The target is an M24 family metallopeptidase from Ignisphaera.

Target sequence: MTHLIELKISNIVNEVKRFFDVDVILLKSRETLSYLFSELYNPPPEDISVSSVLIDTRRSFATAYISLLDYHRATEVYSNTHSISFIPVFSYNLTLQNGIKTLTFDDMKKEIEKSIDSVKVLATDTASLCEQRLCCNMKLIIEMLRRRKMEAELELIKKAIEITEKVFINSLTFISPGISEKALSGKLTEMAMTLGAEGIAFSPIVAIGRNTAKPHHIAQNTVFNGCEPILIDFGVRIQGYVSDITRMILPKKLCSEYATIEQHVSLVSEVVDFVLGNLKPNNAASVIDSIARERMKEKGLDVYFIHGLGHGIGVDVHELPRISLNSKDVLASGDTITVEPGIYFFGKYGVRIEEDVYVNESGGRLLTTSPRILYI

Starting minibinder sequence: MTLREAYQELEKIADDDGLRKFLTKHINYLAGNPGVATQEEEDKKAEELFQEIKKKVEEAKKK

A model of the two together, with the target as the first chain:
């Protein structure tokens, strides 16, 4: 099987050749490097250890300049690849155990400058490199490649979803009166890691009772009393790829102040289903959001839907497209997105249901399959 | 007009949103036509997308 990074390199080369006649691509942006090396970076880190990648488009071959600290790990992760090589960079020249000599940062700069000096037009994702030379801007092309998920990328997202959904189902065994939001958040994280997640995708949202009315509630010491609704928004990472799922957990017997929540959960669930048939390539993302809002409006509930309908997922939790009323984005075939309508009654409760969805010619296909309501 | 020509001409008049829209619709054309159209068919589609985005850019500038 061809390694994921080799598929990414090949796609970048093939796509750039459709738009530009260039021999060399230089990639330096954090966003691009975290995408390219998703298998090295559990979350996209601020301190990406690969600083630069040169791609020879004639050979479809990448040279990656990597911090010595991560060099050996990268050689193991990518041991079966043929289209990428790593050059270790360190504060001074050191001869390694395998006979390879490190480059200093200055050595790396000189080597990169020599490699691009003779090119007439530089293909790059870094606009600052283009102030004194002709460039082809790779940023938009790479953004579009990130949207068009390959089968290998979808399988990683599906694995992340599978783990996340198992966490939701198994959470029912440890939700009981006396558990706090913080304790529940910790148990969810622990279980995800035990089930094989390589990290959490974002800080879990765990909201009990009235806290469900806050879409971005930060878990507190609030304690479950046994009759309150619970909203959990949770996701994990597998080789850098994320899931993003929200479910409602409802006691079989609700406190009287929450007696109406089930009808609102049912409505929000129906809005998800209605949207799925409208998720087609070339549809405007703003129109998709408006379809969900109009469905809410038919029940008088649109004023309580106070955020966008969804967003792309991939290596980042938030990728293109942005699905909101003010979005200029257009849906693409191969988009992997969230669909997450929610309604929130200040000081009372809120409801959100979030599915991960794949977009193709026949509409949105659910990637998430667990029940939207989990009863305890 | 080739895909290269269309994209390069749009770079002169469109912002990133317009260029992103062009690229997205091009990707959707390829996905909807598996087996890849002839060069002539792709050139025709590139011209069509160029004119569509150009028109939207011009309309947006009028308010």
């Amino acid at each position: 099987m061809t390694h994921l990074i080799e598929l990414k390199i090949s796609n970048i080369v093939n796509e750039v050749k459709r738009f530009f006649d260039v021999d060399v691509i230089l990639l330096k942006s954090r966003e691009t490097l975290s995408y390219l090396f998703s298998e090295l970076y559990n979350p996209p880190p601020e301190d990406i250890s690969v600083s630069s990648v040169l791609i020879d488009t004639r050979r479809s071959f990448a040279t990656a300049y990597i911090s010595l600290l991560d060099y050996h790990r990268a050689t193991e992760v990518y041991s079966n690849t043929h289209s990428i090589s790593f050059i270790p960079v360190f504060s001074y020249n050191l001869t390694l155990q395998n006979g390879i000599k490190t480059l200093t940062f200055d050595d790396m700069k000189k080597e990169i400058e020599k490699s691009i000096d003779s090119v007439k037009v530089l293909a790059t994702d870094t606009a600052s490199l283009c102030e004194q030379r002709l460039c082809c801007n790779m940023k938009l092309i790479i953004e579009m490649l990130r949207r068009r998920k390959m089968e290998a990328e979808l399988e990683l997202i599906k694995k992340a979803i599978e783990i996340t959904e198992k966490v939701f189902i198994n959470s029912l065994t440890f939700i009981s009166p006396g558990i706090s939001e913080k304790a529940l958040s910790g148990k969810l994280t622990e279980m995800a890691m035990t089930l094989g997640a390589e990290g959490i995708a974002f800080s879990p949202i765990v909201a009990i009772g009235r806290n469900t009315a806050k879409p971005h509630h930060i878990a507190q010491n609030t304690v479950f009393n046994g009759c309150e609704p619970i909203l959990i928004d949770f996701g994990v990472r597998i080789q850098g790829y994320v899931s993003d799922i929200t479910r409602m957990i409802l006691p079989k017997k609700l406190c009287s102040e929450y007696a109406t929540i089930e009808q609102h959960v049912s409505l929000v669930s129906e809005v998800v289903d209605f949207v799925l048939g409208n998720l087609k390539p070339n549809n405007a993302a703003s129109v998709i959001d408006s379809i969900a809002r109009e469905r809410m409006k038919e029940k008088g509930l649109d004023v309580y839907f106070i955020h966008g309908l969804g967003h792309g997922i991939g290596v980042d939790v938030h990728e293109l497209p942005r699905i909101s009323l003010n979005s200029k984005d257009v849906l693409a075939s191969g988009d992997t997105i969230t669909v997450e309508p929610g309604i929130y009654f200040f000081g009372k409760y809120g409801v959100r249901i979030e599915e991960d969805v794949y977009v193709n010619e026949s509409g949105g296909r659910l990637l998430t399959t667990s029940p939207r309501i989990l009863y305890i | 007009m080739t895909l290269r020509e269309a994209y390069q001409e749009l770079e002169k008049i469109a912002d990133d949103d317009g260029l992103r829209k062009f690229l997205t619709k091009h990707i959707n054309y390829l996905a909807g036509n598996p087996g890849v159209a002839t060069q002539e068919e792709e050139d025709k589609k590139a011209e069509e997308l160029f004119q569509e985005i150009k028109k939207k850019v011009e309309e947006a500038k009028k308010k």

All structures and effects on binding described here were computed, not measured.

## Position 26

The first mutant carried aspartate in place of His26, and its predicted binding was far weaker than that of the starting design. His26, on the binder's second helix, had only grazed target Arg18. The mutant could not be placed reliably on the target, so contacts did not explain the loss. The starting design remained the template, the best design so far and the basis for the next mutant.

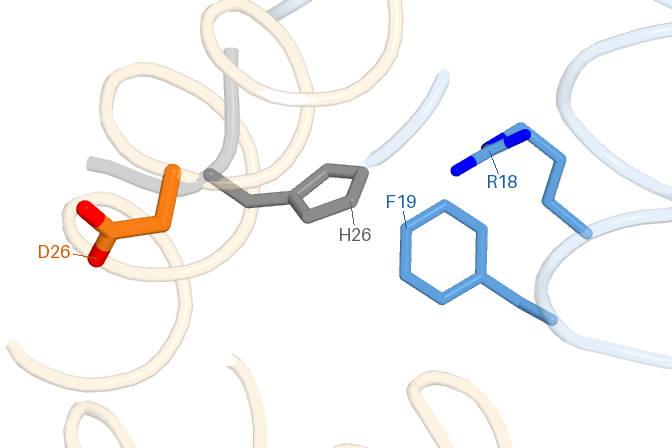
Aspartate (orange) in place of His26 (gray), overlaid on the template's pose, with target Arg18 and Phe19 (blue). Throughout, dashed lines are the polar contacts of just the one model drawn; a bond that most other predictions lack is treated as absent in the text.

## Positions 19 and 42

With phenylalanine in place of Leu19 and glutamine in place of Glu42, the binder was predicted to bind less tightly. On the second helix, Phe19 lay against target Leu140 as leucine had. On the third, neutral Gln42 gave up the salt bridge to target Arg18. That lost charge pair was a plausible cause, though neither change was tested alone, and both were dropped.

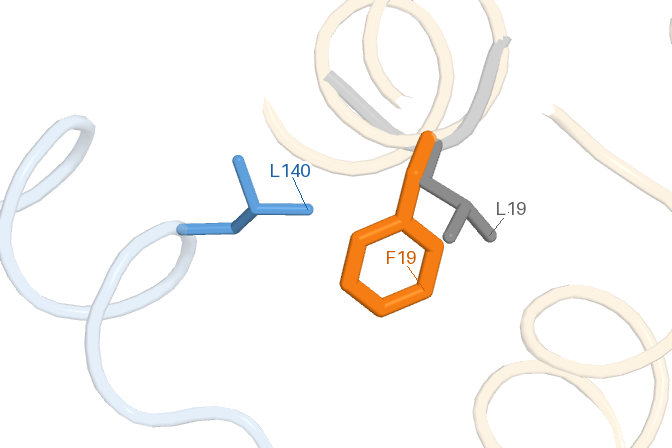
Phenylalanine in place of Leu19, beside target Leu140.

## Position 25

Computed affinity with phenylalanine in place of Lys25 turned out about the same. The lysine, on the second helix, had scarcely reached target Asn282, whereas the ring rested on both Asn282 and Val330. Binder Gln8 also met target Phe20, but binder Thr24 lost its hydrogen bond to target Arg147. More packing brought no net benefit, and the template stood.

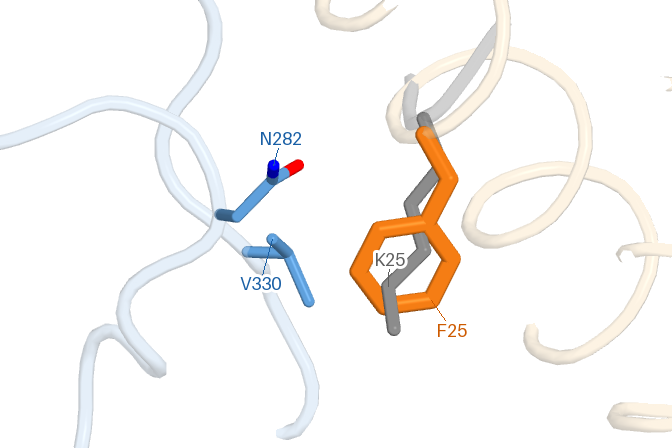
Phenylalanine in place of Lys25, with target Asn282 and Val330.

## Positions 32 and 60

Predicted binding was improved by alanine in place of Gly32 and glutamate in place of Ala60, and this mutant became the template. Residue 32 only brushed target Glu361 before and after, and residue 60, on the third helix, had no lasting target contact. Elsewhere, binder Gln8 settled against target Phe20, while binder Arg20 came near the similarly charged target Lys139. These contacts did not readily explain the gain. Alanine favors helices more than glycine does and may have steadied the second helix, but the two changes were never separated.

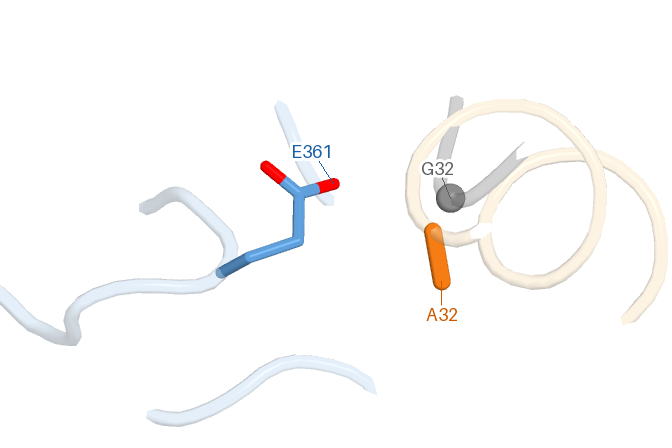
Alanine in place of Gly32, near target Glu361.

## Position 17

The mutant with asparagine in place of Asp17 was expected to bind worse than the new template. This second-helix residue still touched target Lys328, but the amide could not keep the salt bridge. Binder Arg4 and Gln8 also lost their packing with target Phe20, as did binder Ile27 with target Arg148. Since asparagine and aspartate are similar in size, charge probably mattered, and Asp17 was retained.

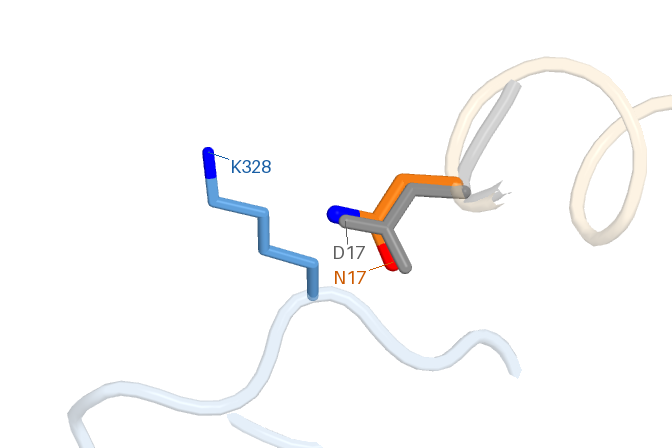
Asparagine in place of Asp17, beside target Lys328.

## Positions 20 and 28

Here histidine stood in place of both Arg20 and Asn28, and modelled binding was far weaker than the template's. On the second helix, Arg20 had formed a salt bridge with target Glu143 and leaned on Leu140 and Leu320. Binder Asn28 had hydrogen-bonded to target Asn282 and the backbone of Leu331 and Ser333. Histidine, usually neutral and rigid, probably mimicked neither residue well, but no dependable complex emerged to show this. Neither change was kept.

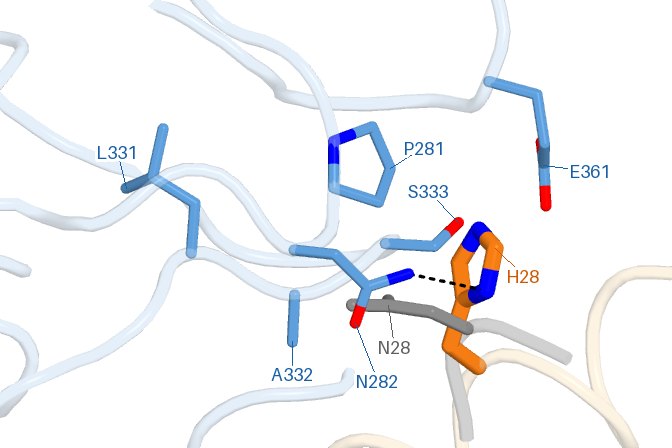
Histidine in place of Asn28, with target Pro281, Asn282, Leu331, Ala332, Ser333 and Glu361.

## Positions 7 and 30

With methionine in place of Tyr7 and tyrosine in place of Leu30, the binder was predicted to hold the target far less tightly. Tyr7, on the first helix, had nestled against target Phe19 and Phe20, while binder Leu30, on the second, hardly met target Arg18. Losing the aromatic packing or adding bulk at position 30 could have been responsible, but the mutant's placement was too uncertain to tell. It was set aside.

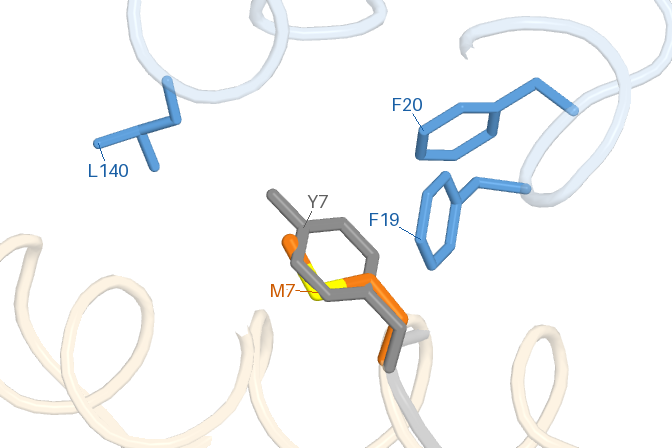
Methionine in place of Tyr7, overlaid on the template's pose, with target Phe19, Phe20 and Leu140.

## Position 27

Predicted affinity with histidine in place of Ile27 came out higher. The isoleucine, on the second helix, had rested against target Met144 and Arg148. Histidine left Met144, packed against target Arg148 and Ser333, and hydrogen-bonded to Arg148 and the Ser333 backbone. Its ring nitrogens apparently suited this polar patch better than a hydrocarbon did, even though binder Thr24 lost its hydrogen bond to target Arg147. This mutant became the template.

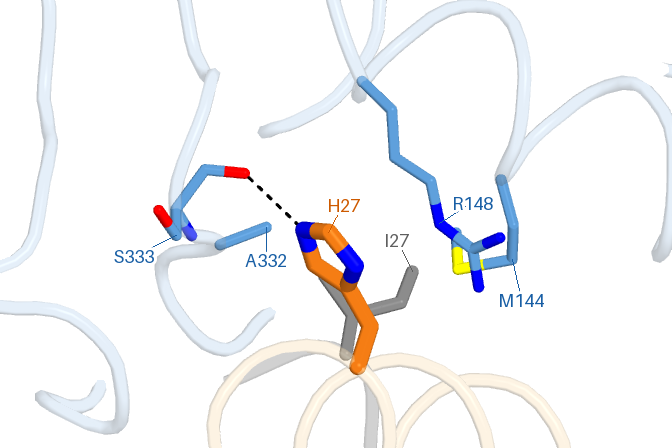
Histidine in place of Ile27, with target Met144, Arg148, Ala332 and Ser333.

## Position 11

The mutant with methionine in place of Glu11 was expected to bind about as well as the template. On the first helix, methionine lay against target Phe20, which glutamate had only skimmed. Binder Arg20 and Thr24 added packing with target Leu320 and Met144, respectively. Although methionine generally suits an aromatic neighbor, these contacts brought no evident advantage, and Glu11 stayed.

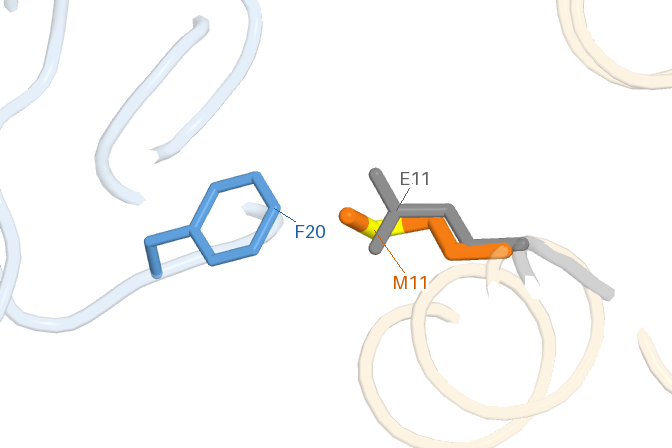
Methionine in place of Glu11, beside target Phe20.

## Positions 30 and 63

This mutant had glutamate in place of Leu30 and glutamine in place of Lys63, and its computed binding was on par with the template's. Glu30 turned a marginal contact with target Arg18 into a salt bridge, while the binder's terminal residue 63 found no stable partner in either form. Among other gains, binder Asp17 recovered a salt bridge to target Lys328 that the current template lacked. Neither change was carried forward.

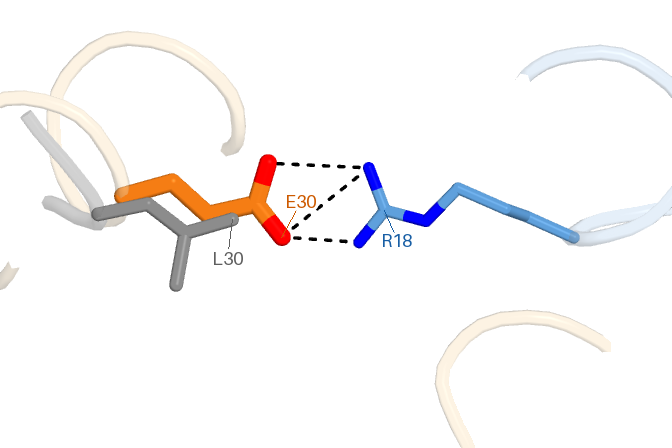
Glutamate in place of Leu30, beside target Arg18.

## Positions 7 and 20

With asparagine in place of Tyr7 and glutamate in place of Arg20, the modelled binder bound far less tightly. Asn7 still reached target Phe19 but no longer Phe20, and binder Gln8 lost its contacts with both. Binder Glu20 found a salt bridge to target Arg147, yet sat near the negative charges of Asp329 and Glu143, arginine's former partner. Repulsion and lost aromatic packing may both have contributed. The template was kept.

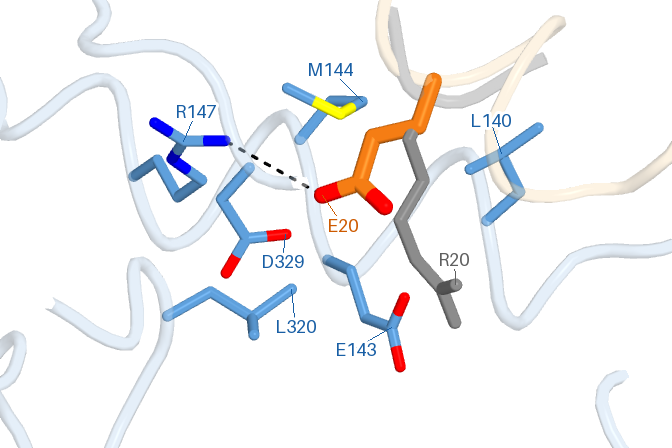
Glutamate in place of Arg20, with target Leu140, Glu143, Met144, Arg147, Leu320 and Asp329.

## Position 30

Computed affinity with glutamate in place of Leu30, now on its own, was essentially unchanged. The salt bridge to target Arg18 formed again, while binder Leu23 and His27 lost packing with target Met144 and Ser333, respectively. In the template, binder Glu42 already paired with that arginine, so a second acid may have had little to add. Leu30 stayed.

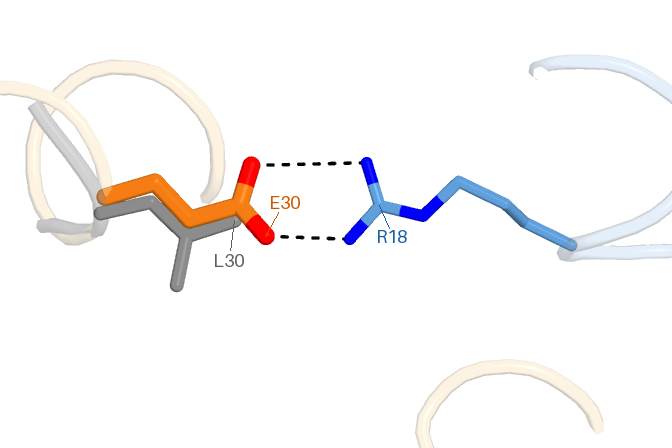
Glutamate in place of Leu30 as a single change, with target Arg18.

## Positions 16 and 31

Predicted binding was severely impaired by isoleucine in place of Asp16 and lysine in place of Ala31, both on the second helix. Residue 16 exchanged target Leu140 for Ile376, and Lys31 lost alanine's faint contacts with target Ser333 and Glu361. The salt bridge from binder Arg4 to target Asp21 also disappeared. Such scattered losses suggested that the binder had shifted, without showing which change was responsible. Both were discarded.

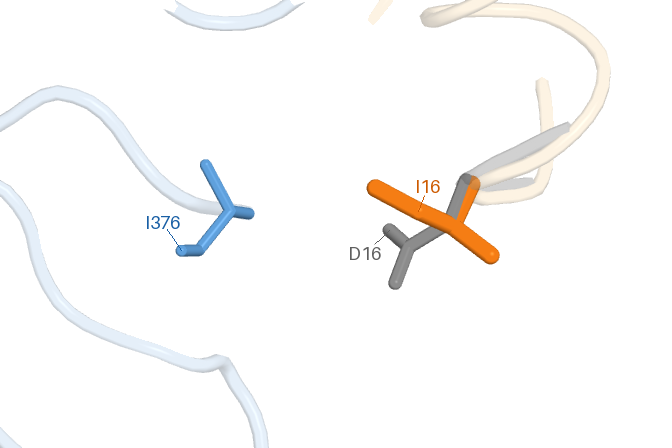
Isoleucine in place of Asp16, with the template overlaid on the new pose, beside target Ile376.

## Positions 8 and 28

The mutant with phenylalanine in place of Gln8 and leucine in place of Asn28 was expected to bind far worse. Gln8, on the first helix, had hydrogen-bonded to the backbone of target Phe19 and touched Phe20. Neither hydrophobic side chain could supply the hydrogen bonds of the amide it replaced, a likely explanation, although no trustworthy arrangement was found. The template stood.

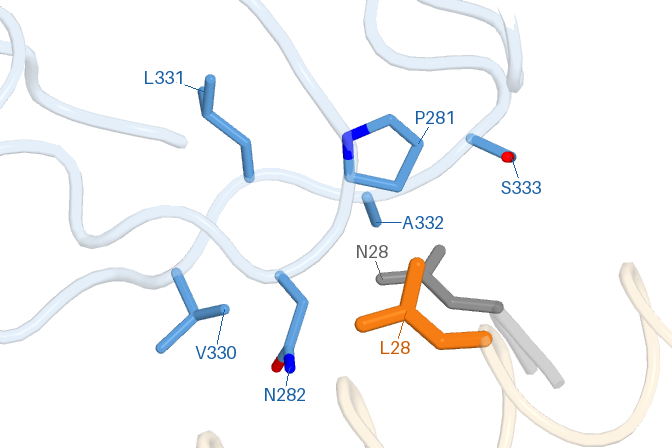
Leucine in place of Asn28, with target Pro281, Asn282, Val330, Leu331, Ala332 and Ser333.

## Positions 4 and 32

Here serine stood in place of Arg4 and isoleucine in place of Ala32, and predicted binding was far weaker than the template's. From the first helix, Arg4 had paired with target Asp21, hydrogen-bonded to the Lys17 backbone and lain across Phe19 and Phe20. Ser4 kept none of this, and the binder sat differently, with its Ile32 against target Leu134. Either the lost anchor or the added bulk might have moved it, and neither change was kept.

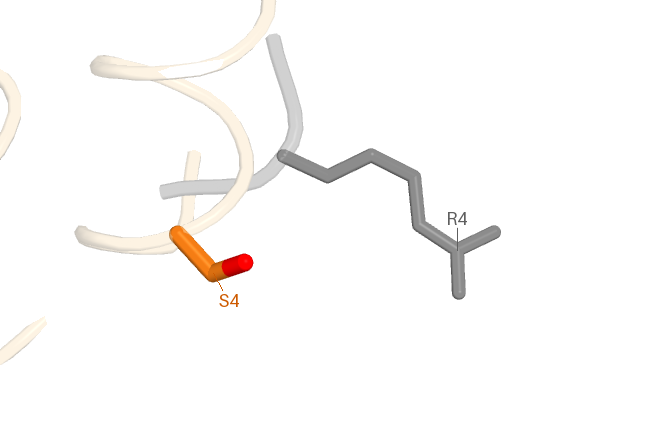
Serine in place of Arg4, with the template overlaid on the new pose and no target residue close enough to draw.

## What the predictions favor

The best design carried histidine in place of Ile27, alanine in place of Gly32 and glutamate in place of Ala60. It was predicted to bind far better than the starting design, with a confidently modelled interface.

Final sequence: MTLREAYQELEKIADDDGLRKFLTKHHNYLAANPGVATQEEEDKKAEELFQEIKKKVEEEKKK

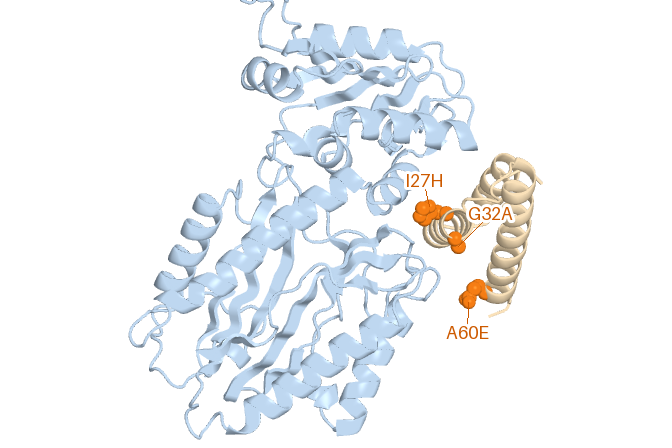
The final complex, with the target pale blue, the binder pale orange and the side chains that differ from the start as orange spheres.

On the binder's first helix, the predictions favored long, positive Arg4, aromatic Tyr7 and hydrogen-bonding Gln8 around target Phe19, Phe20 and Asp21. On the second, they favored acidic Asp17 near target Lys328, positive Arg20 opposite target Glu143, and polar His27 and Asn28 bonding to target Arg148, Asn282 and the backbone around Ser333. Binder Leu19 and Leu23 covered target Leu140 and Met144, and binder Glu42 paired with target Arg18. Of these preferences, only those at positions 17 and 27 were isolated by single changes.

The predictions argued against aspartate at binder position 26 and neutralizing Asp17. Paired changes also cautioned against replacing Arg4, Tyr7, Arg20 or Asn28, and possibly against bulky residues at 31 and 32. Extra hydrophobic contact at 11 or 25, or another salt bridge from 30, offered no predicted gain.